# Engineering a nanobody against Cofilin-1B

The target was Cofilin-1B from *Dictyostelium discoideum*.

Target sequence: MSSGIALAPNCVSTFNDLKLGRKYGGIIYRISDDSKEIIVDSTLPAGCSFDEFTKCLPENECRYVVLDYQYKEEGAQKSKICFVAWCPDTANIKKKMMATSSKDSLRKACVGIQVEIQGTDASEVKDSCFYEKCTKI

Starting nanobody, numbered sequentially along the chain: EVQLVESGGGVVQPGGSLRLSCAASGFTFRLDYMYWYRQAAGIERELIASISEDGETRYVDSVKGRFTISRDNSENTMYLQMNSLRAEDTGLYYCAAIDFRRRPFKVYWGQGTLVTVSS

Modelled complex:
Amino acid sequence: MSSGIALAPNCVSTFNDLKLGRKYGGIIYRISDDSKEIIVDSTLPAGCSFDEFTKCLPENECRYVVLDYQYKEEGAQKSKICFVAWCPDTANIKKKMMATSSKDSLRKACVGIQVEIQGTDASEVKDSCFYEKCTKI
Amino acid sequence: EVQLVESGGGVVQPGGSLRLSCAASGFTFRLDYMYWYRQAAGIERELIASISEDGETRYVDSVKGRFTISRDNSENTMYLQMNSLRAEDTGLYYCAAIDFRRRPFKVYWGQGTLVTVSS
């Protein structure tokens, strides 16, 4: 766990807007350019598709994502709040190490995460990966 | 500044039709995704349809087969053709848009246009 990277003030309130307020379908977090904070980078509106979520993942930069994952199981519409740690193999090594060591501070502050996904390439963040984890719980 | 302006709302009888428009201005590139949301009284705003820059469409089950989303990229305008309207379709209809090419990307919202389905 990185002792030098704090959460920006709105990280938890934005998460609660997704969890409790159903305001967002997804939240993109990143480490700030000065490496001092985890900040809210962008938000996706409620109802956005899985494809829109994948467009939020940069090819060679690390992100954390909270996704309100929508799926159907046996005909019933369901959802689970997923935490995604996106650290692609092509990202800078120092930035990957920083993102990995800082993950738990955000993850723990987002009370109510039901599923966690680690992704280093597109094959690890496919819709089927989320579905399998969400239905096996 | 990107601005979205909805039009075409009004009062119609059940079974009737309306066509909504959302005109987008103030940007240098086409928007990636455009959306129609609706908000009934006392209910949170809900997505009902979306369309990508390439014309791929998505609908929620409650409007599938009755509503058709389309866009004219040369005029930066999105449309919602609403047929076979029902009382539960009554609400404030919002246009929204996202440009994923910007970092951080932004979500733009219109002011809404009111649709009332009543006898």

All structures and effects on binding described here were computational predictions, not measurements.

## 1. R58Q + F100Y

With R58Q + F100Y, the nanobody was predicted to bind far worse. In its CDR2 loop, R58 had hydrogen-bonded to the backbone of target G47 and touched S49, while F100 in CDR3 had rested against target L44, E52 and K55. The new design could not be placed reliably on the target, and neither replacement could be blamed separately.

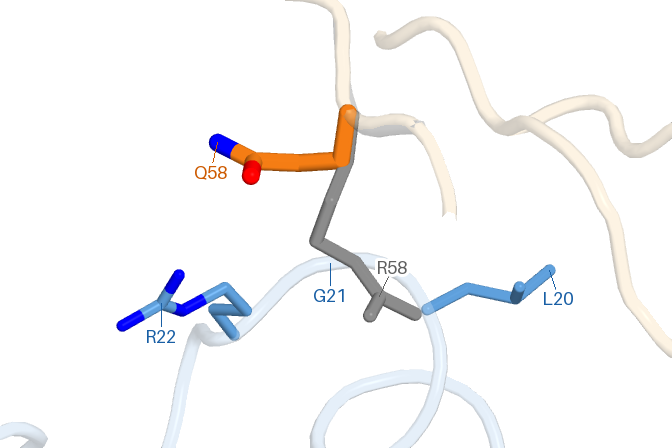
R58Q near target L20, G21 and R22, with the earlier binder superimposed on the new model (old side chain gray, new orange, target residues blue). In every panel, a dashed line is a polar contact in that particular model; the description keeps to bonds found in a majority of the models.

## 2. F105L

Made from the starting design, F105L was predicted to be harmless. The CDR3 phenylalanine had spanned target I28, S42, T43, L44 and C56, whereas the smaller leucine reached only S42 and C56. A new salt bridge between binder D32 and target K55 may have offset the lost packing. With no clear gain, F105 was kept.

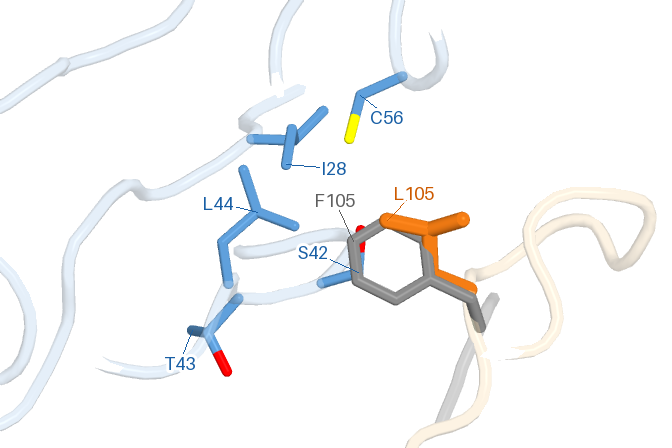
F105L beside target I28, S42, T43, L44 and C56.

## 3. R58T + R103Q + F105N

R58T + R103Q + F105N was computed to be strongly unfavorable. Binder R58 and R103 had hydrogen-bonded to the target backbone at G47 and K55, respectively, and F105 had covered a partly nonpolar patch. No dependable binding orientation remained. Removing both arginines and the ring probably cost too much at once, and the starting design stood.

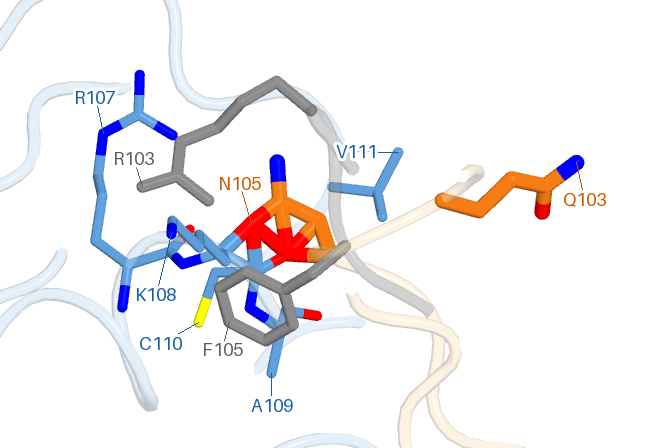
F105N and R103Q near target R107 to V111, with the earlier binder superimposed.

## 4. R30I

R30I was expected to enhance affinity. Neither arginine nor isoleucine at this CDR1 position made a lasting contact with the target, so the contacts did not explain the gain. This became the best design so far.

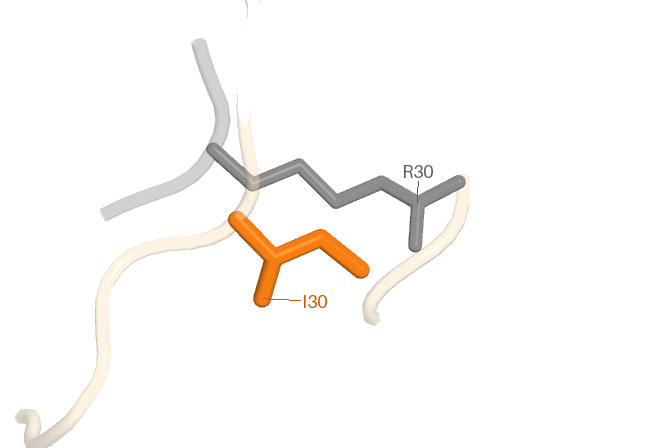
R30I, with no target residue close enough to be drawn.

## 5. Y33F

The replacement Y33F was predicted to be harmful. In the best design so far, Y33 in CDR1 hydrogen-bonded to target D51 and lay against E52 and K55, all helical residues. Phenylalanine touched all three but lacked the hydroxyl for that bond. Binder Y35 also lost contact with target C48, while binder D32 gained a salt bridge to K55. The missing hydrogen bond may have mattered in this particular sequence, and Y33 stayed.

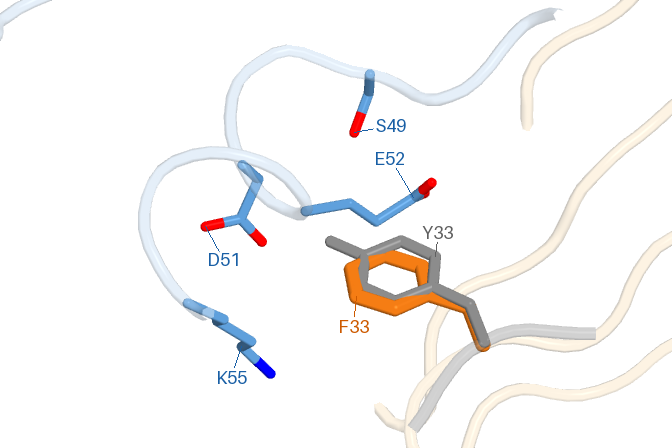
Y33F beside target S49, D51, E52 and K55.

## 6. V107T

V107T was computed to be about neutral. Threonine has nearly the shape of valine, and both met target P45 from this CDR3 position. Elsewhere, binder E44 gained a salt bridge to target R22, binder Y35 exchanged target C48 for P45, and binder I98 lost P45. These shifts appeared to balance, and the replacement was not adopted.

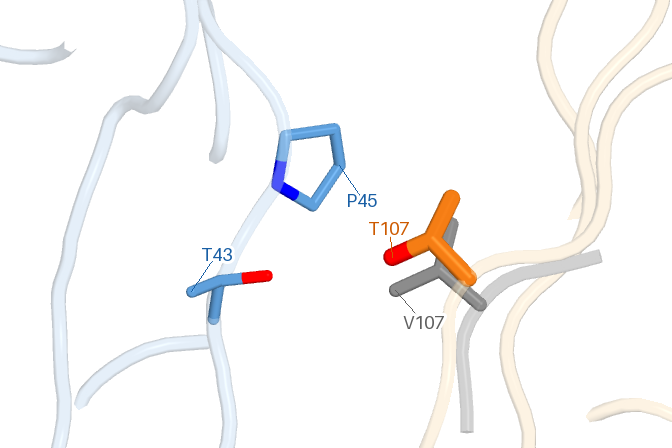
V107T next to target T43 and P45.

## 7. V107Y

At the same position, V107Y was expected to reduce affinity sharply. Valine had sat against target P45, but the tyrosine design had no trustworthy placement. Since threonine had been tolerated, the likely problem was the bulk of the ring rather than its hydroxyl. The R30I design remained the best so far.

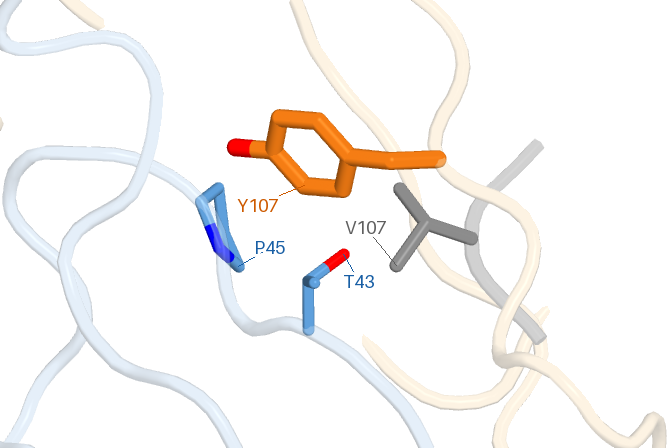
V107Y next to target T43 and P45.

## 8. Y33F + E56S

The design carrying Y33F + E56S was predicted to bind better, and both replacements were carried forward with R30I. F33 gave up the hydrogen bond to target D51 but stayed against E52 and K55. Binder position 56, in CDR2, had no stable target contact before or after.

Only E56S separated this design from design 5, so it accounted for the improvement over Y33F alone. The contacts did not show why, although removing a negative charge might ease the approach to a surface bearing D51 and E52.

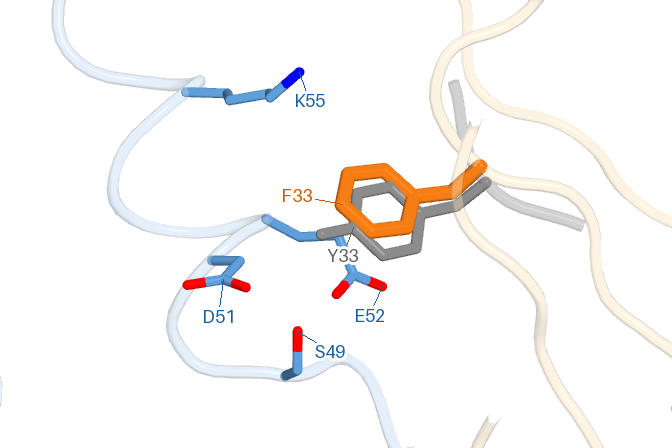
Y33F with target S49, D51, E52 and K55.

## 9. Y35Q + P104N + F105H

Together, Y35Q + P104N + F105H were predicted to be very harmful. Binder Y35 had hydrogen-bonded to target E52, P104 had touched target D41, and F105 had covered the patch around target I28 while its backbone bonded to S42.

The nanobody now sat differently, with Q35 bonding to target S101, N104 grazing target Q118 and E124, and H105 meeting target C87, D89 and T120. Exchanging two aromatic residues and a rigid proline for more polar ones probably undermined the original fit. None was kept.

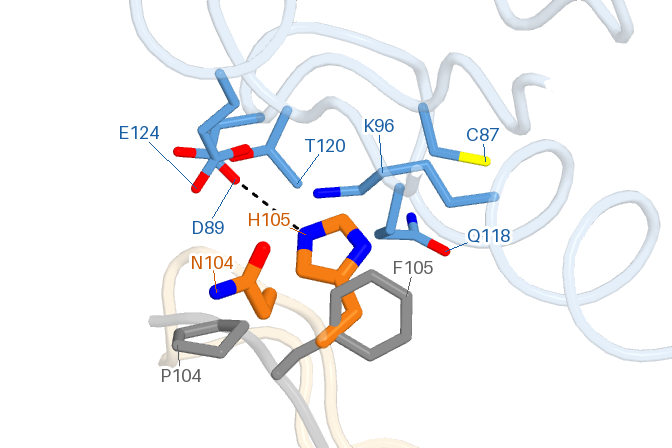
F105H and P104N near target C87, D89, Q118, T120 and E124, with the earlier binder superimposed.

## 10. F29S + F33Y + E53D

F29S + F33Y + E53D was computed to be unfavorable and was set aside. The restored Y33 hydrogen-bonded to target D51 and K55, and binder E44 paired with target R22, but binder R103 lost its bond to the K55 backbone. Binder positions 29 and 53 had no persistent target contact in either form. The cause was not isolated, but added polar contacts evidently did not guarantee a better prediction.

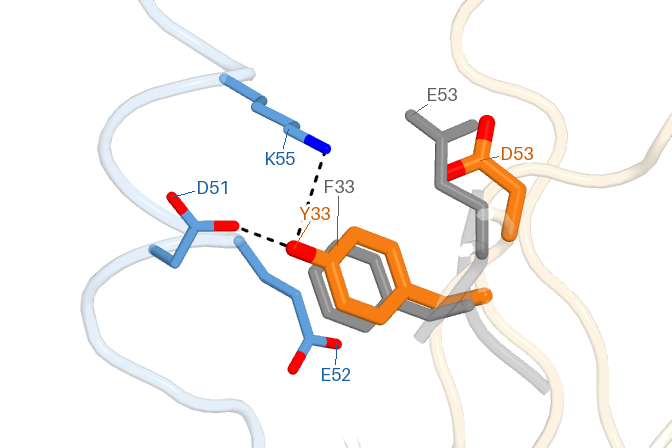
F33Y and E53D with target D51, E52 and K55.

## 11. I30R + L31P + V107T

The combination I30R + L31P + V107T was expected to enhance affinity, and it became the best design so far. V107 had only brushed target T43 and P45, whereas T107 settled against P45. Binder F33 gained contact with target D51, and binder F105 lost target T43.

Positions 30 and 31 made no regular contact with the target. Proline restricts the backbone and may have steadied CDR1, but no single replacement could be credited: in earlier sequences, V107T had been neutral and isoleucine had been preferred at position 30.

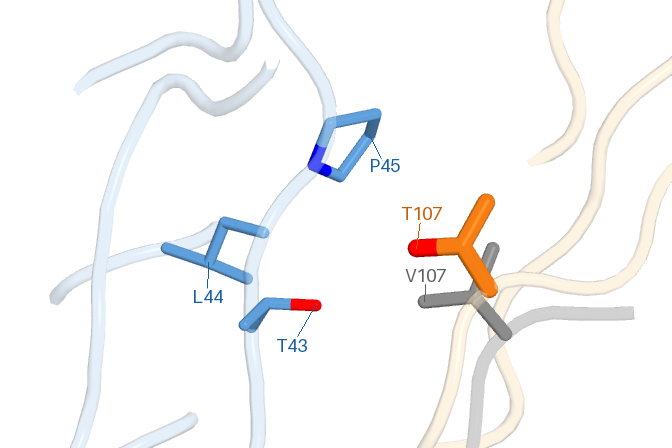
V107T beside target T43, L44 and P45.

## 12. F29S + F33Y + R101S

With F29S + F33Y + R101S, the nanobody was predicted to bind worse. Y33 touched target E52 and K55 but no longer D51, and binder positions 29 and 101 remained out of steady contact. Although binder Y37 gained target P45, CDR3 residues I98, F100 and F105 lost target P45, C56 and L44, respectively. A looser fit of that loop was a plausible cause, and the design was dropped.

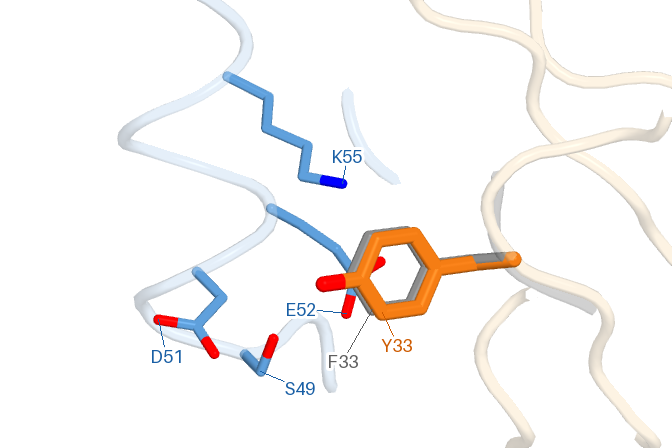
F33Y near target S49, D51, E52 and K55.

## 13. F29S + K106E

F29S + K106E was expected to reduce affinity and was not retained. Neither position engaged the target consistently, so the effect was probably indirect, through loop shape or the charge reversal in CDR3. Binder F33 lost target D51 and binder Y35 lost target P45. A new salt bridge from binder D61 to target K72, and renewed contact between binder F105 and target T43, did not compensate.

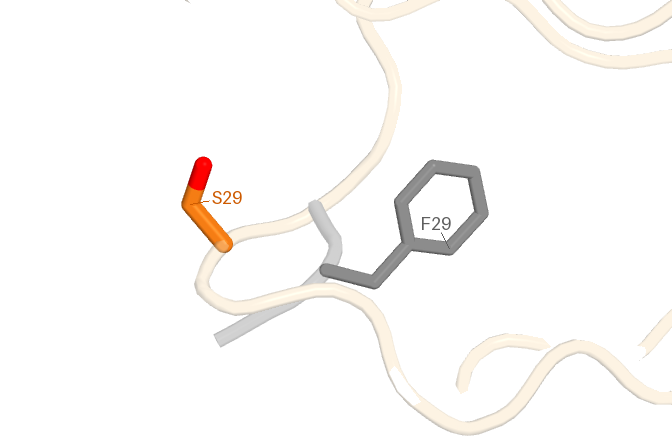
F29S with the earlier binder superimposed and no target residue close enough to be drawn.

## 14. F33Y + D54R

F33Y + D54R left predicted binding about the same. Tyrosine hydrogen-bonded to target D51, which phenylalanine had simply touched, and kept the packing against E52 and K55. Binder position 54 in CDR2 had no lasting target contact with either charge. Either ring seemed workable in this setting, and design 11 remained the best so far.

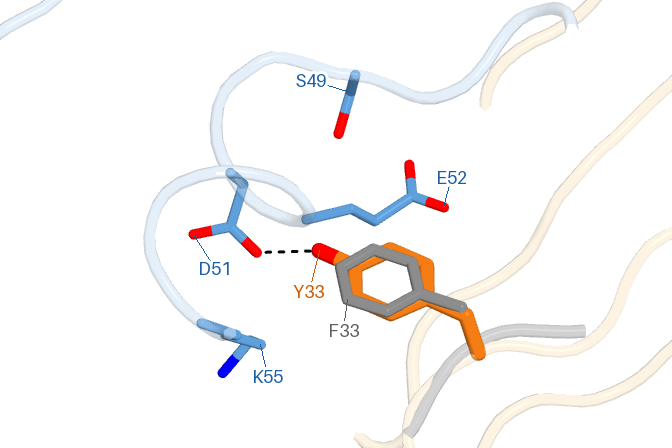
F33Y alongside target S49, D51, E52 and K55.

## 15. F29S + F33Y + T107V

The replacements F29S + F33Y + T107V were predicted to be harmless but offered no gain and were not kept. Y33 still met target E52 and K55, V107 still met P45, and S29 had no stable contact. Binder F105 lost its backbone bond to target S42, and binder Y35 moved from target P45 to C48. New packing of binder Y37 against target P45, and binder R103 against target P58, may have made up the difference.

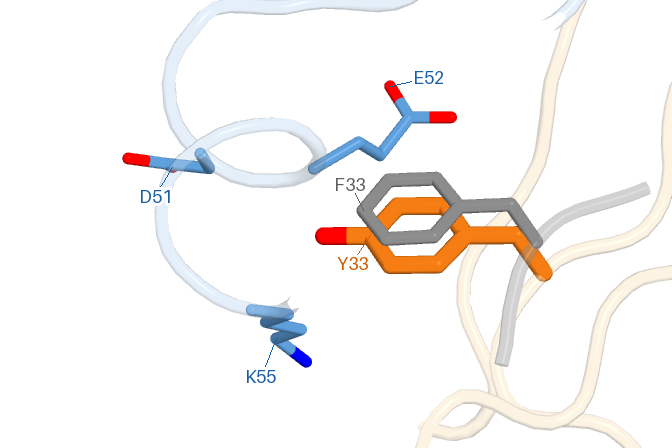
F33Y beside target D51, E52 and K55.

## 16. F33Y + R101S + T107V

F33Y + R101S + T107V was computed to be unfavorable and was discarded. Y33 bonded to target D51 and K55, V107 stayed against P45, and binder D61 paired with target K72, so the contacts offered little explanation. As in design 12, the decline accompanied R101S. This suggested an indirect role for R101, which had no steady target partner, but it was never replaced alone.

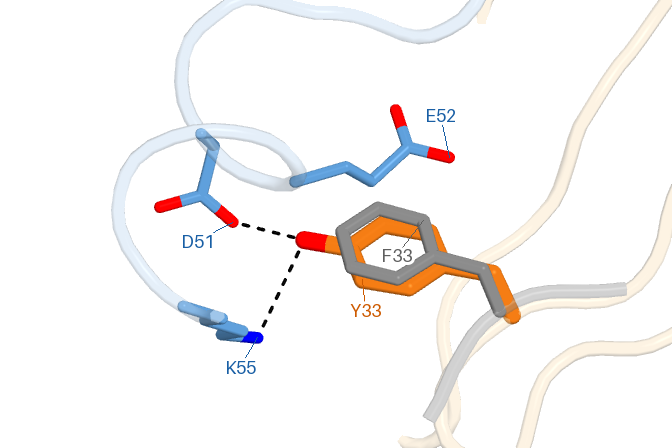
F33Y with target D51, E52 and K55.

## 17. E53D + T107I

E53D + T107I was predicted to be harmful and was not adopted. Binder D53 formed a salt bridge to target K55 that E53 had not made. I107 kept contact with target P45, but binder I98 lost it. The larger isoleucine may have crowded this spot, in keeping with the tyrosine result, though its effect could not be separated from that of E53D.

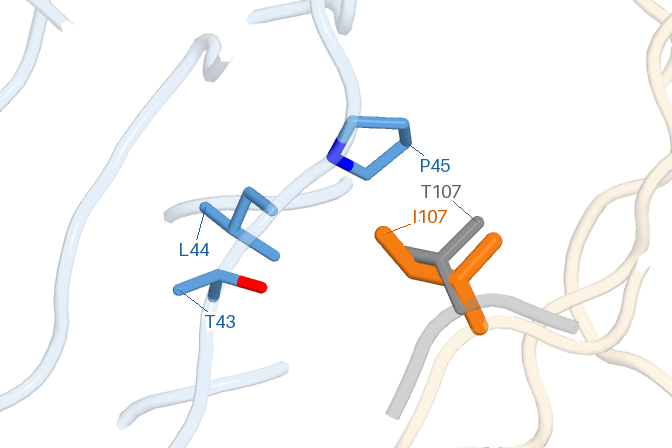
T107I beside target T43, L44 and P45.

## The final design and what the target favored

Design 11 was the best overall and was predicted to bind far better than the start, with a confidently modelled interface. It carried L31P + Y33F + E56S + V107T, position 30 having returned to arginine.

Final sequence: EVQLVESGGGVVQPGGSLRLSCAASGFTFRPDFMYWYRQAAGIERELIASISEDGSTRYVDSVKGRFTISRDNSENTMYLQMNSLRAEDTGLYYCAAIDFRRRPFKTYWGQGTLVTVSS

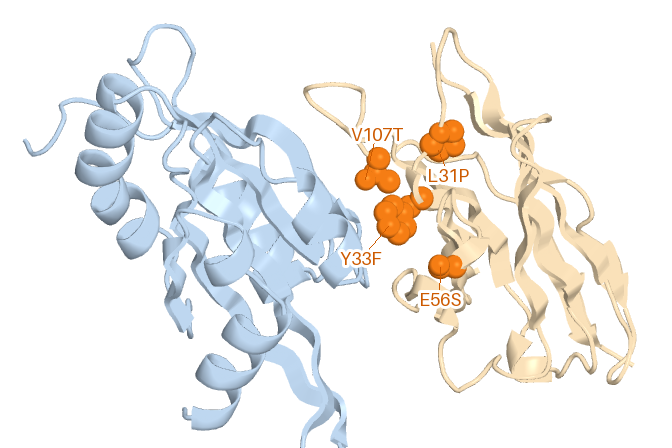
The final complex, with the target pale blue, the binder pale orange and side chains that differ from the start as orange spheres.

The predictions favored an aromatic core in the binder: F105 against target I28, S42, L44 and C56, F100 against L44, E52, K55 and C56, and Y35 hydrogen-bonded to E52. Leucine was tolerated at 105. At 33, a ring lay against target E52 and K55, and the preference for phenylalanine or tyrosine appeared to depend on the surrounding sequence. Target P45, also met by binder I98, suited a small branched residue at 107, either threonine or valine.

Around this core, binder Y37 and R103 bonded to the target backbone at A46 and K55, binder E44 paired with target R22, and binder L47 and R58 touched target G47 and S49. Away from the contacts, the predictions favored serine over glutamate at 56. They disfavored a bulky residue at 107 and combined replacements that made the core aromatics and their supporting residues more polar or smaller. Extra hydrogen bonds or salt bridges were not enough by themselves to improve predicted binding.